User: The target is a type II toxin-antitoxin system HicB family antitoxin from Conchiformibius steedae, possibly just one domain of it: MDTELNIMMHHPADYTISIKREVIEGELVFVARVAELPDLEDYGSDYREAYELICETIELSQAAFIQQDNIFPMPQKYTQAKPQAAQLDYALT

The starting binder is a nanobody: QVQLVESGGGLVQPGRSLRLSCAASGYSIRSYAMAWYRQAPGKQRELVASIFRSGFTKYADSVKGRFTISRDNGKNTVYLQMNSLKPEDTAVYYCNVAFLDYWGQGTQVTVSS

Co-folded model of the target and the binder:
């Protein structure tokens, strides 16, 4: 826990993850996507593998963004806690 | 810090093959989805191929059946095997860690008689 700031990496489970069974070019795959990060995707052989992979991808991507001093998108549930003003975001971070 | 170095480009005749390499340092490519993009003069950069950690691959329609993306985790290197090259494949090819802003310098591929 950060002693001076409430700005931390977010747990992958706080993101809105969807996993869909799909057939792509004749191959049955389980596609994981993240609503907050529409360009992220992972492919697994079942629901469990797809979930584990996308969670790890979220963790690695957050770490990479922080290393580059880039802002990583927040989970939607935290942005919906502030209906009117941007300053409410500090309460969620 | 992550560095990506592309190589293997060149001038080739139509119908020939080239194999591009992307050597990564600073990170293990096993931990990421990797991609090849290309950019022709005056055009936007476009996705050519992706390889995901599970081994699943995706290709742009224009290269399906001709190009193959692969990786060698032991050499920390991603490859793009380009067969049956056409003039419209002429571009600078870039390696990228998917979803991240890590790019190489690019390697020129020119397909011309």
């Amino acid at each position: 826990m950060d002693t001076e700031l409430n700005i931390m990496m977010h747990h992958p489970a706080d993101y809105t993850i969807s996993i869909k069974r799909e057939v792509i070019e004749g191959e049955l795959v389980f596609v994981a996507r993240v609503a907050e990060l529409p360009d992220l995707e992972d492919y697994g052989s079942d629901y469990r593998e797809a979930y584990e992979l996308i969670c790890e991808t979220i963790e690695l991507s957050q770490a990479a963004f922080i290393q580059q001093d880039n802002i990583f998108p927040m989970p939607q549930k935290y942005t919906q806690a502030k209906p009117q003003a941007a300053q409410l975001d500090y309460a969620l971070t | 810090q992550v560095q990506l170095v592309e190589s293997g480009g060149g001038l080739v005749q139509p119908g020939r093959s080239l194999r591009l390499s992307c050597a990564a340092s600073g990170y293990s490519i096993r931990s990421y989805a990797m991609a090849w993009y290309r950019q022709a003069p005056g055009k936007q950069r476009e996705l050519v191929a992706s390889i995901f950690r599970s081994g699943f691959t995706k290709y742009a329609d224009s290269v399906k059946g001709r190009f193959t993306i692969s990786r060698d985790n032991g050499k920390n290197t991603v490859y793009l095997q380009m067969n049956s090259l056409k003039p419209e494949d002429t571009a600078v090819y870039y390696c990228n860690v998917a979803f991240l802003d890590y790019w190489g310098q690019g390697t020129q591929v020119t397909v011309s008689s």

Where do they meet?

Reply: The nanobody's CDR2 lies against the target's strands, around I24, V29, E41 and Y43, and its R53 forms salt bridges with target D42 and E56. CDR1 and CDR3 cover a helical surface from target L60 to Q68, with CDR3 also reaching the loop at D39 and L40. Numbering runs sequentially along each chain, without an antibody scheme. All structures and binding effects here are computed, and none is measured in a laboratory.

User: The starting design is our template, and every swap is in the nanobody. What does F56L/F99N do?

Reply: Computed binding goes down sharply. In the template, F56 in CDR2 rests on target I24, E27, V29 and Y43, and F99 in CDR3 on target D39 and L40. The variant has no reliable pose, so the cost of removing each ring cannot be separated.

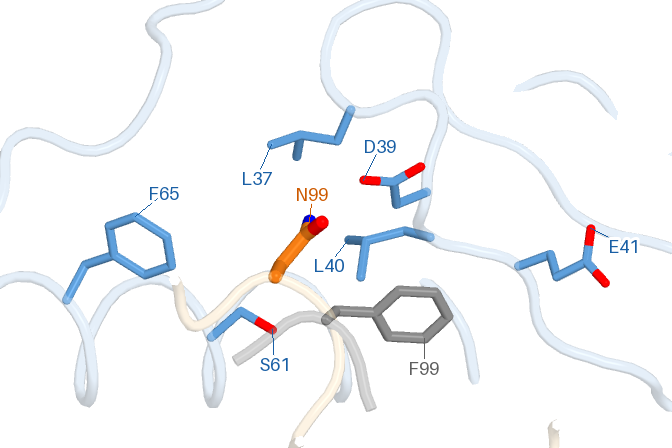
F99N is shown near target D39, L40 and F65, with the old side chain gray, the new one orange and target residues blue. The close-ups each come from a single predicted structure, whose polar contacts are dashed; the discussion ignores those that don't recur across predictions.

User: What about F52Y, in CDR2?

Reply: It ranks about the same, and the template stays. Either ring lies against target E41 and Y43. Tyrosine's hydroxyl adds a hydrogen bond to E41, which may only replace bonds to water.

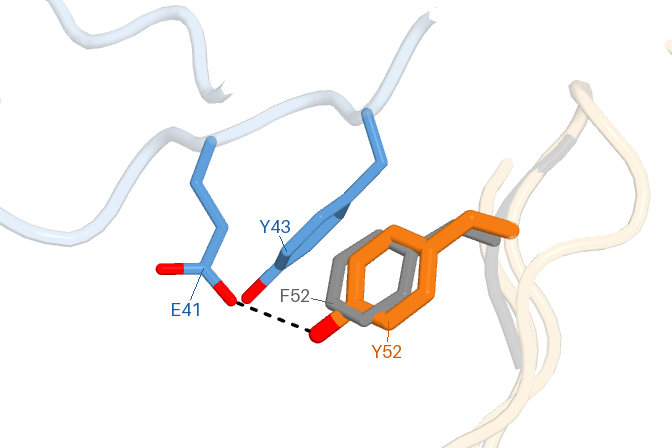
F52Y is shown with target E41 and Y43.

User: And F52L/Y102W?

Reply: The pair is far less likely to bind, by the model. It removes the ring beside target E41 and Y43 and enlarges the CDR3 residue resting on target Q68. No dependable pose emerges to show which matters.

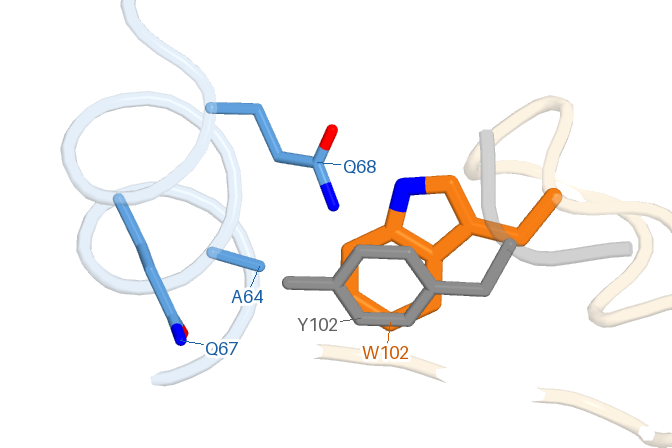
Y102W appears beside target A64, Q67 and Q68.

User: How does S31D/A98I fare?

Reply: It ranks better and becomes the template. In CDR1, S31 only grazes target L60, whereas D31 settles against it. In CDR3, A98 has no lasting contact, while I98 just reaches target D39. Both larger side chains may fill space at the interface, and either could be responsible.

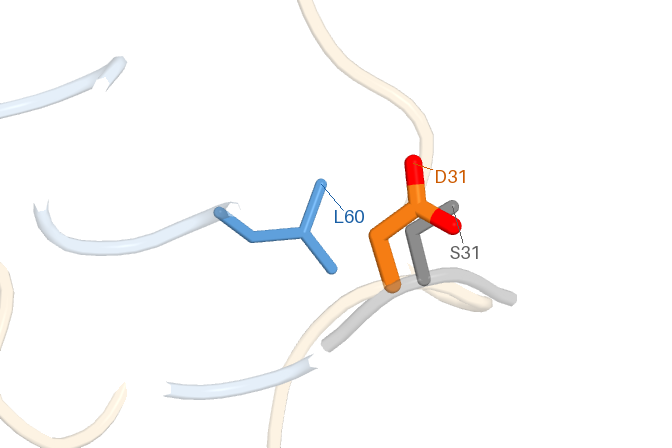
S31D is drawn with target L60.

User: What happens with Y32F/F56H?

Reply: Computed binding holds about level, so the template stands. Position 32 in CDR1 stays on target L60 without its hydroxyl. H56 keeps target Y43 but leaves I24 and V29, and binder K58 loses its hold on Y43. Either these losses are cheap or F32 offsets them.

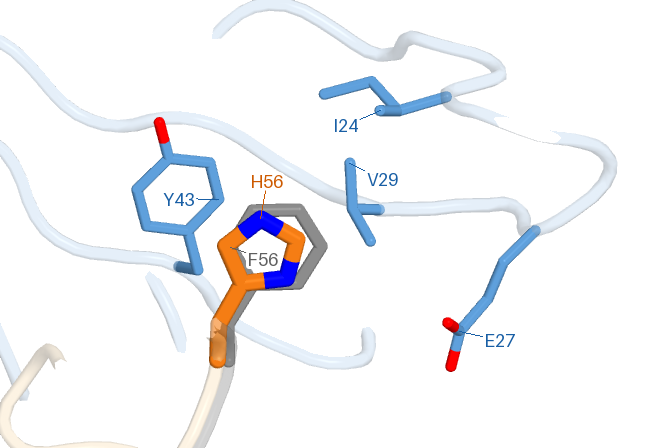
F56H is shown among target I24, E27, V29 and Y43.

User: What does a round with D31Q/S54T give?

Reply: It ranks worse. Q31 only brushes target L60, where D31 sits snugly. In CDR2, T54 preserves serine's hydrogen bond to the backbone of target Y43 while adding a methyl group. Binder F99 also slips off target D39. Looser packing or extra bulk could account for the drop.

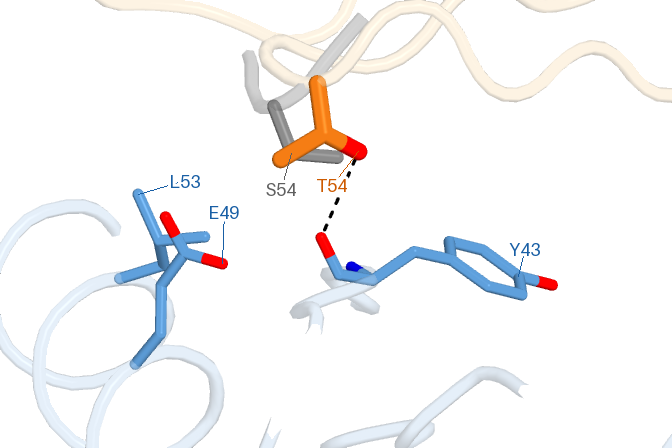
S54T appears with target Y43, E49 and L53.

User: And D31T/K58Y?

Reply: Computed binding falls steeply, with no trustworthy pose. In the template, K58 in CDR2 sits near the like-charged target R33, but forms a salt bridge with target E41 and both packs against and hydrogen-bonds to Y43. Tyrosine cannot make that salt bridge, though changing D31 beside target L60 may also contribute.

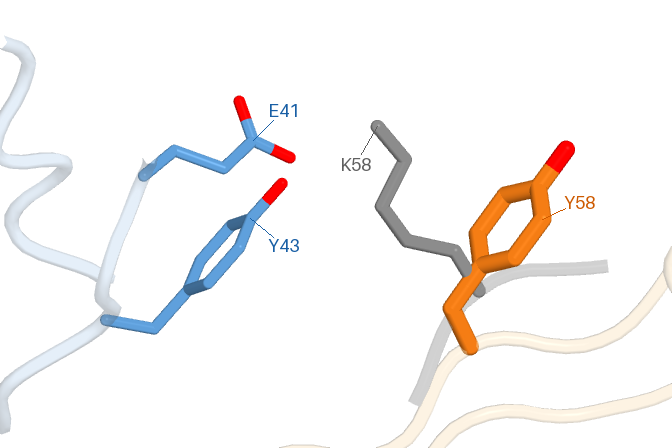
K58Y is drawn beside target E41 and Y43.

User: What does S54D do by itself?

Reply: By the model, it is less likely to bind. D54 touches target Y43 but loses serine's hydrogen bond to that residue's backbone. A charged carboxylate cannot donate a hydrogen bond as a hydroxyl can, and it may be unwelcome on this acidic target.

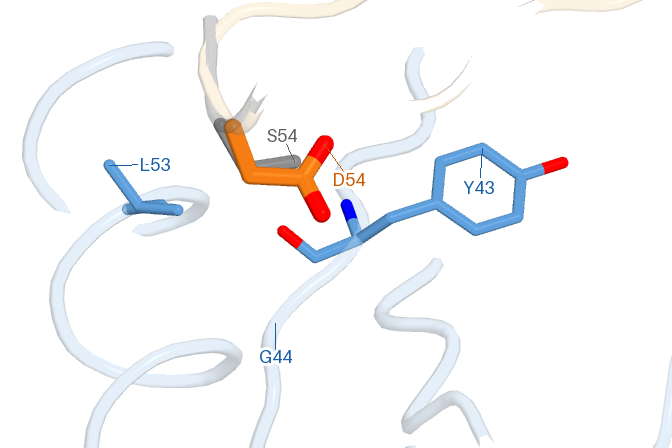
S54D is shown with target Y43, G44 and L53.

User: How about F56Y/Y102L?

Reply: The ranking hardly moves, and the template is unchanged. Y56 keeps a ring on target V29 and Y43, though it leaves I24. L102 gives up tyrosine's packing and hydrogen bond with target Q68. That contact seems dispensable, unless Y56 compensates.

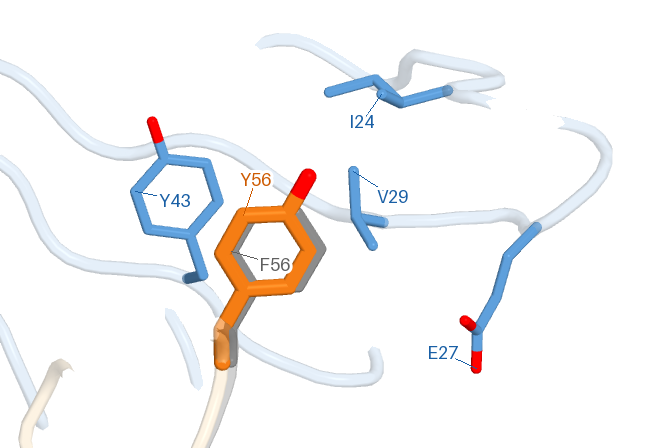
F56Y appears among target I24, E27, V29 and Y43.

User: What comes of F52Y/F99P?

Reply: Computed binding goes up, and this becomes the template. Y52 lies on target E41 and Y43, as F52 does. F99 spreads over target L37, D39, L40, S61, F65 and F72, whereas P99 keeps only L40 and S61, and binder L100 also leaves S61. The contacts do not explain the gain. Proline may stiffen CDR3 in a suitable shape, and the earlier neutral F52Y points toward it without isolating it.

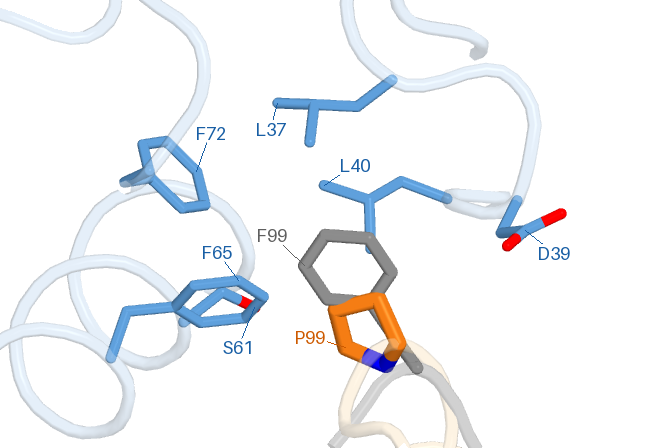
F99P is shown with target L37, D39, L40, S61, F65 and F72.

User: And Y52V/F56M?

Reply: That ranks far worse. V52 loses target E41 and M56 loses target I24, although both still touch Y43. Binder K58 lets go of Y43, and framework residue K64 loses its salt bridge to target E25. Removing both rings appears to loosen CDR2 and its surroundings.

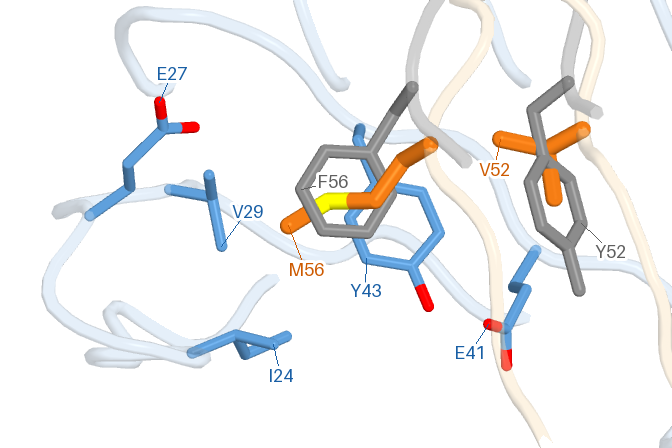
F56M and Y52V are drawn with target I24, E27, V29, E41 and Y43.

User: What is the result of D31E/F56L?

Reply: The model makes it much less likely to bind. The longer E31 keeps the charge but barely reaches target L60. L56 touches target I24 and Y43 but misses V29. Binder S54 loses its hydrogen bond to the Y43 backbone, and K58 stops packing on Y43, so the disturbance spreads beyond the swaps.

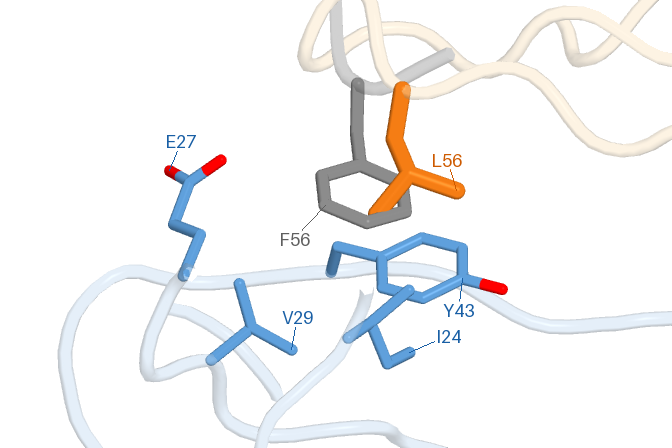
F56L appears with target I24, E27, V29 and Y43.

User: How does D31W/S54W do?

Reply: Computed binding drops heavily, and the model finds no convincing pose. Tryptophan replaces small residues beside target L60 and the Y43 backbone. Crowding at either place is plausible.

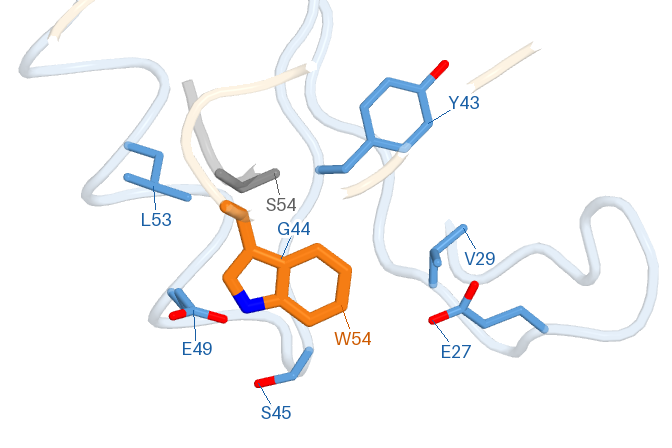
S54W is shown near target V29, Y43, G44 and L53.

User: What about F56L alone?

Reply: It ranks far worse. Leucine again keeps target I24 and Y43 and loses V29. Binder S54 loses its backbone hydrogen bond, K58 its packing on Y43, and K64 its salt bridge to target E25. This single swap suggests that hydrophobicity is not enough at 56: a flat ring seems to seat the neighboring residues.

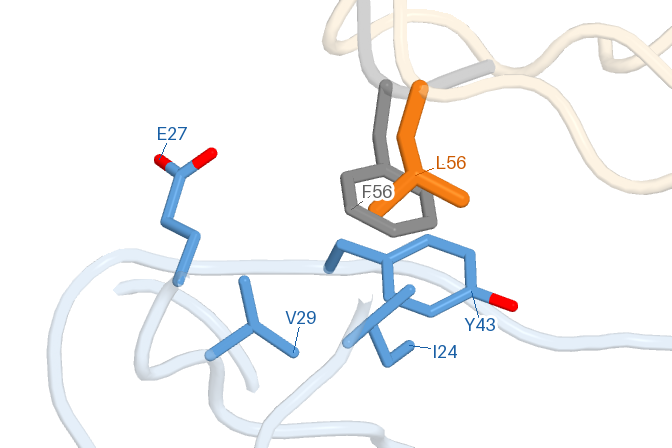
F56L is drawn among target I24, E27, V29 and Y43.

User: And Y32F alone?

Reply: The design is more likely to bind, by the model, and becomes the template. Y32 packs on target L60 and A64 and hydrogen-bonds to the L60 backbone. F32 gives up that bond but adds contact with S61. Without the hydroxyl, the ring probably fits more closely against this largely nonpolar patch of helix.

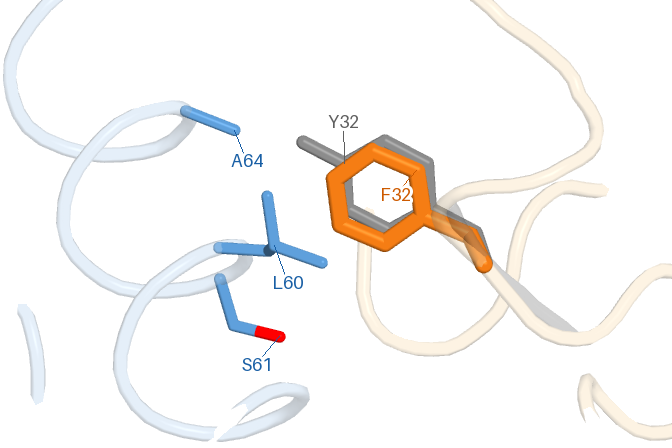
Y32F is shown with target L60, S61 and A64.

User: What does F32L/S54I do?

Reply: Computed binding goes down. L32 keeps target L60 but trades S61 and A64 for T57. I54 touches target Y43 and G44, with no hydroxyl for the backbone hydrogen bond. Binder R53 gains packing on target L53, while K64 stops packing on E25 and Y102 loses its hydrogen bond to Q68. The new contacts apparently do not repay the losses.

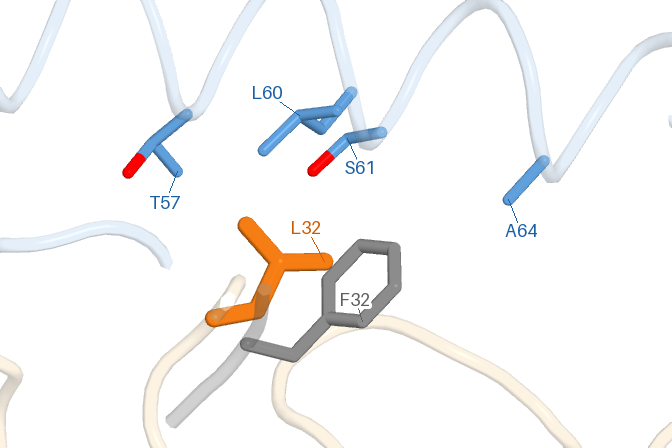
F32L appears with target T57, L60, S61 and A64.

User: How about R30S, in CDR1?

Reply: It ranks level with the template, which stays. Neither side chain makes steady contact with the target, so this charge seems to matter little.

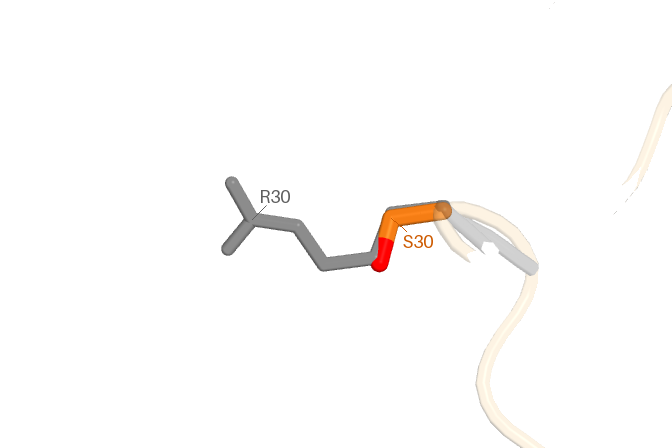
R30S is shown with no target residue close enough to draw.

User: And F56H/K58Y?

Reply: The pair ranks worse. H56 retains only target Y43, leaving I24, E27 and V29. Y58 escapes the like charge of target R33 but makes no lasting contact, forfeiting lysine's salt bridge to E41 and its hold on Y43. Binder K64 also stops packing on target E25. Both rounds containing K58Y lose ground, which suggests lysine is useful, though neither tests it alone.

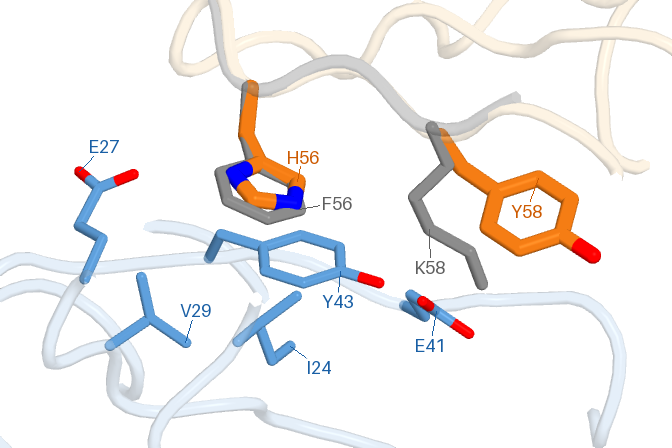
F56H and K58Y are drawn with target I24, E27, V29, E41 and Y43.

User: What happens with S28T/P99F?

Reply: By the model, this is less likely to bind. Position 28 in CDR1 stays clear of the target either way. F99 adds target L37, F65 and F72 to proline's L40 and S61, but binder F32 leaves S61 and I98 leaves D39. The larger ring may displace its neighbors, which fits a preference for proline, though a role for T28 is not excluded.

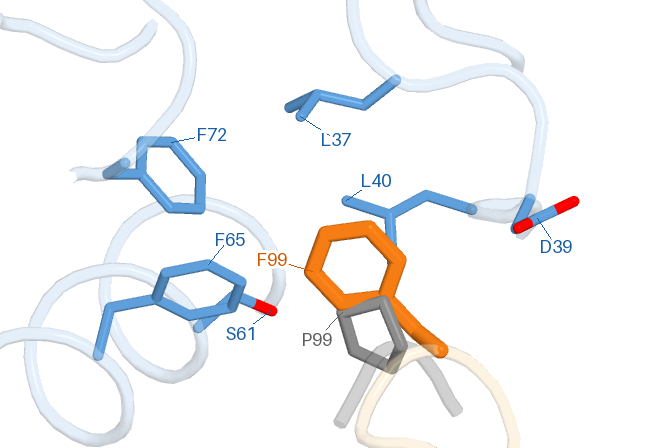
P99F is shown with target L37, D39, L40, S61, F65 and F72.

User: Which design is best overall?

Reply: The template carrying S31D/Y32F/F52Y/A98I/F99P ranks far better than the start, and its interface is predicted with confidence. Its sequence is: QVQLVESGGGLVQPGRSLRLSCAASGYSIRDFAMAWYRQAPGKQRELVASIYRSGFTKYADSVKGRFTISRDNGKNTVYLQMNSLKPEDTAVYYCNVIPLDYWGQGTQVTVSS

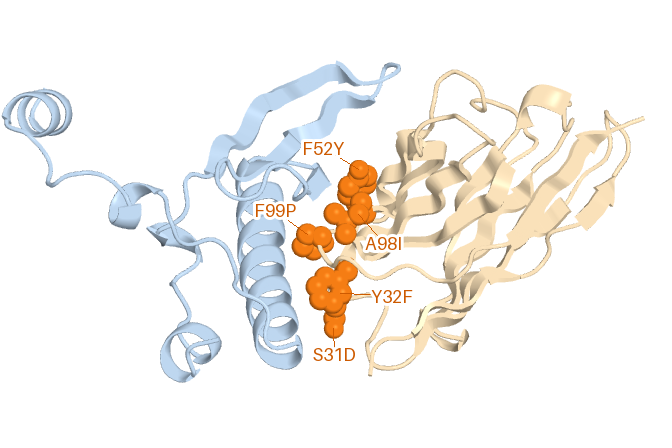
The whole final complex shows the target in pale blue, the binder in pale orange and the side chains that differ from the start as orange spheres.

User: So what does this target want from a binder?

Reply: Around target Y43, the predictions favor aromatic rings at binder 52 and 56, a small serine at 54 to bond with the backbone, and lysine at 58 to pair with target E41. Binder R53 bridges to target D42 and E56, and K64 to E25, though neither is tested by a swap.

On the helical side, they favor phenylalanine at binder 32 against target L60, S61 and A64, with L100, also untested, on A64 and F65. Aspartate at 31, isoleucine at 98 and proline at 99 belong to the best combination, but their support comes from paired swaps. Position 30 tolerates serine, and the contact from 102 to target Q68 may be optional.

The predictions argue most clearly against leucine at 56 and aspartate at 54. Paired swaps also caution against bulk at 54, and against losing the ring at 52 or the charge at 58. They favor side chains that keep their neighbors seated, even over ones that touch more of the target.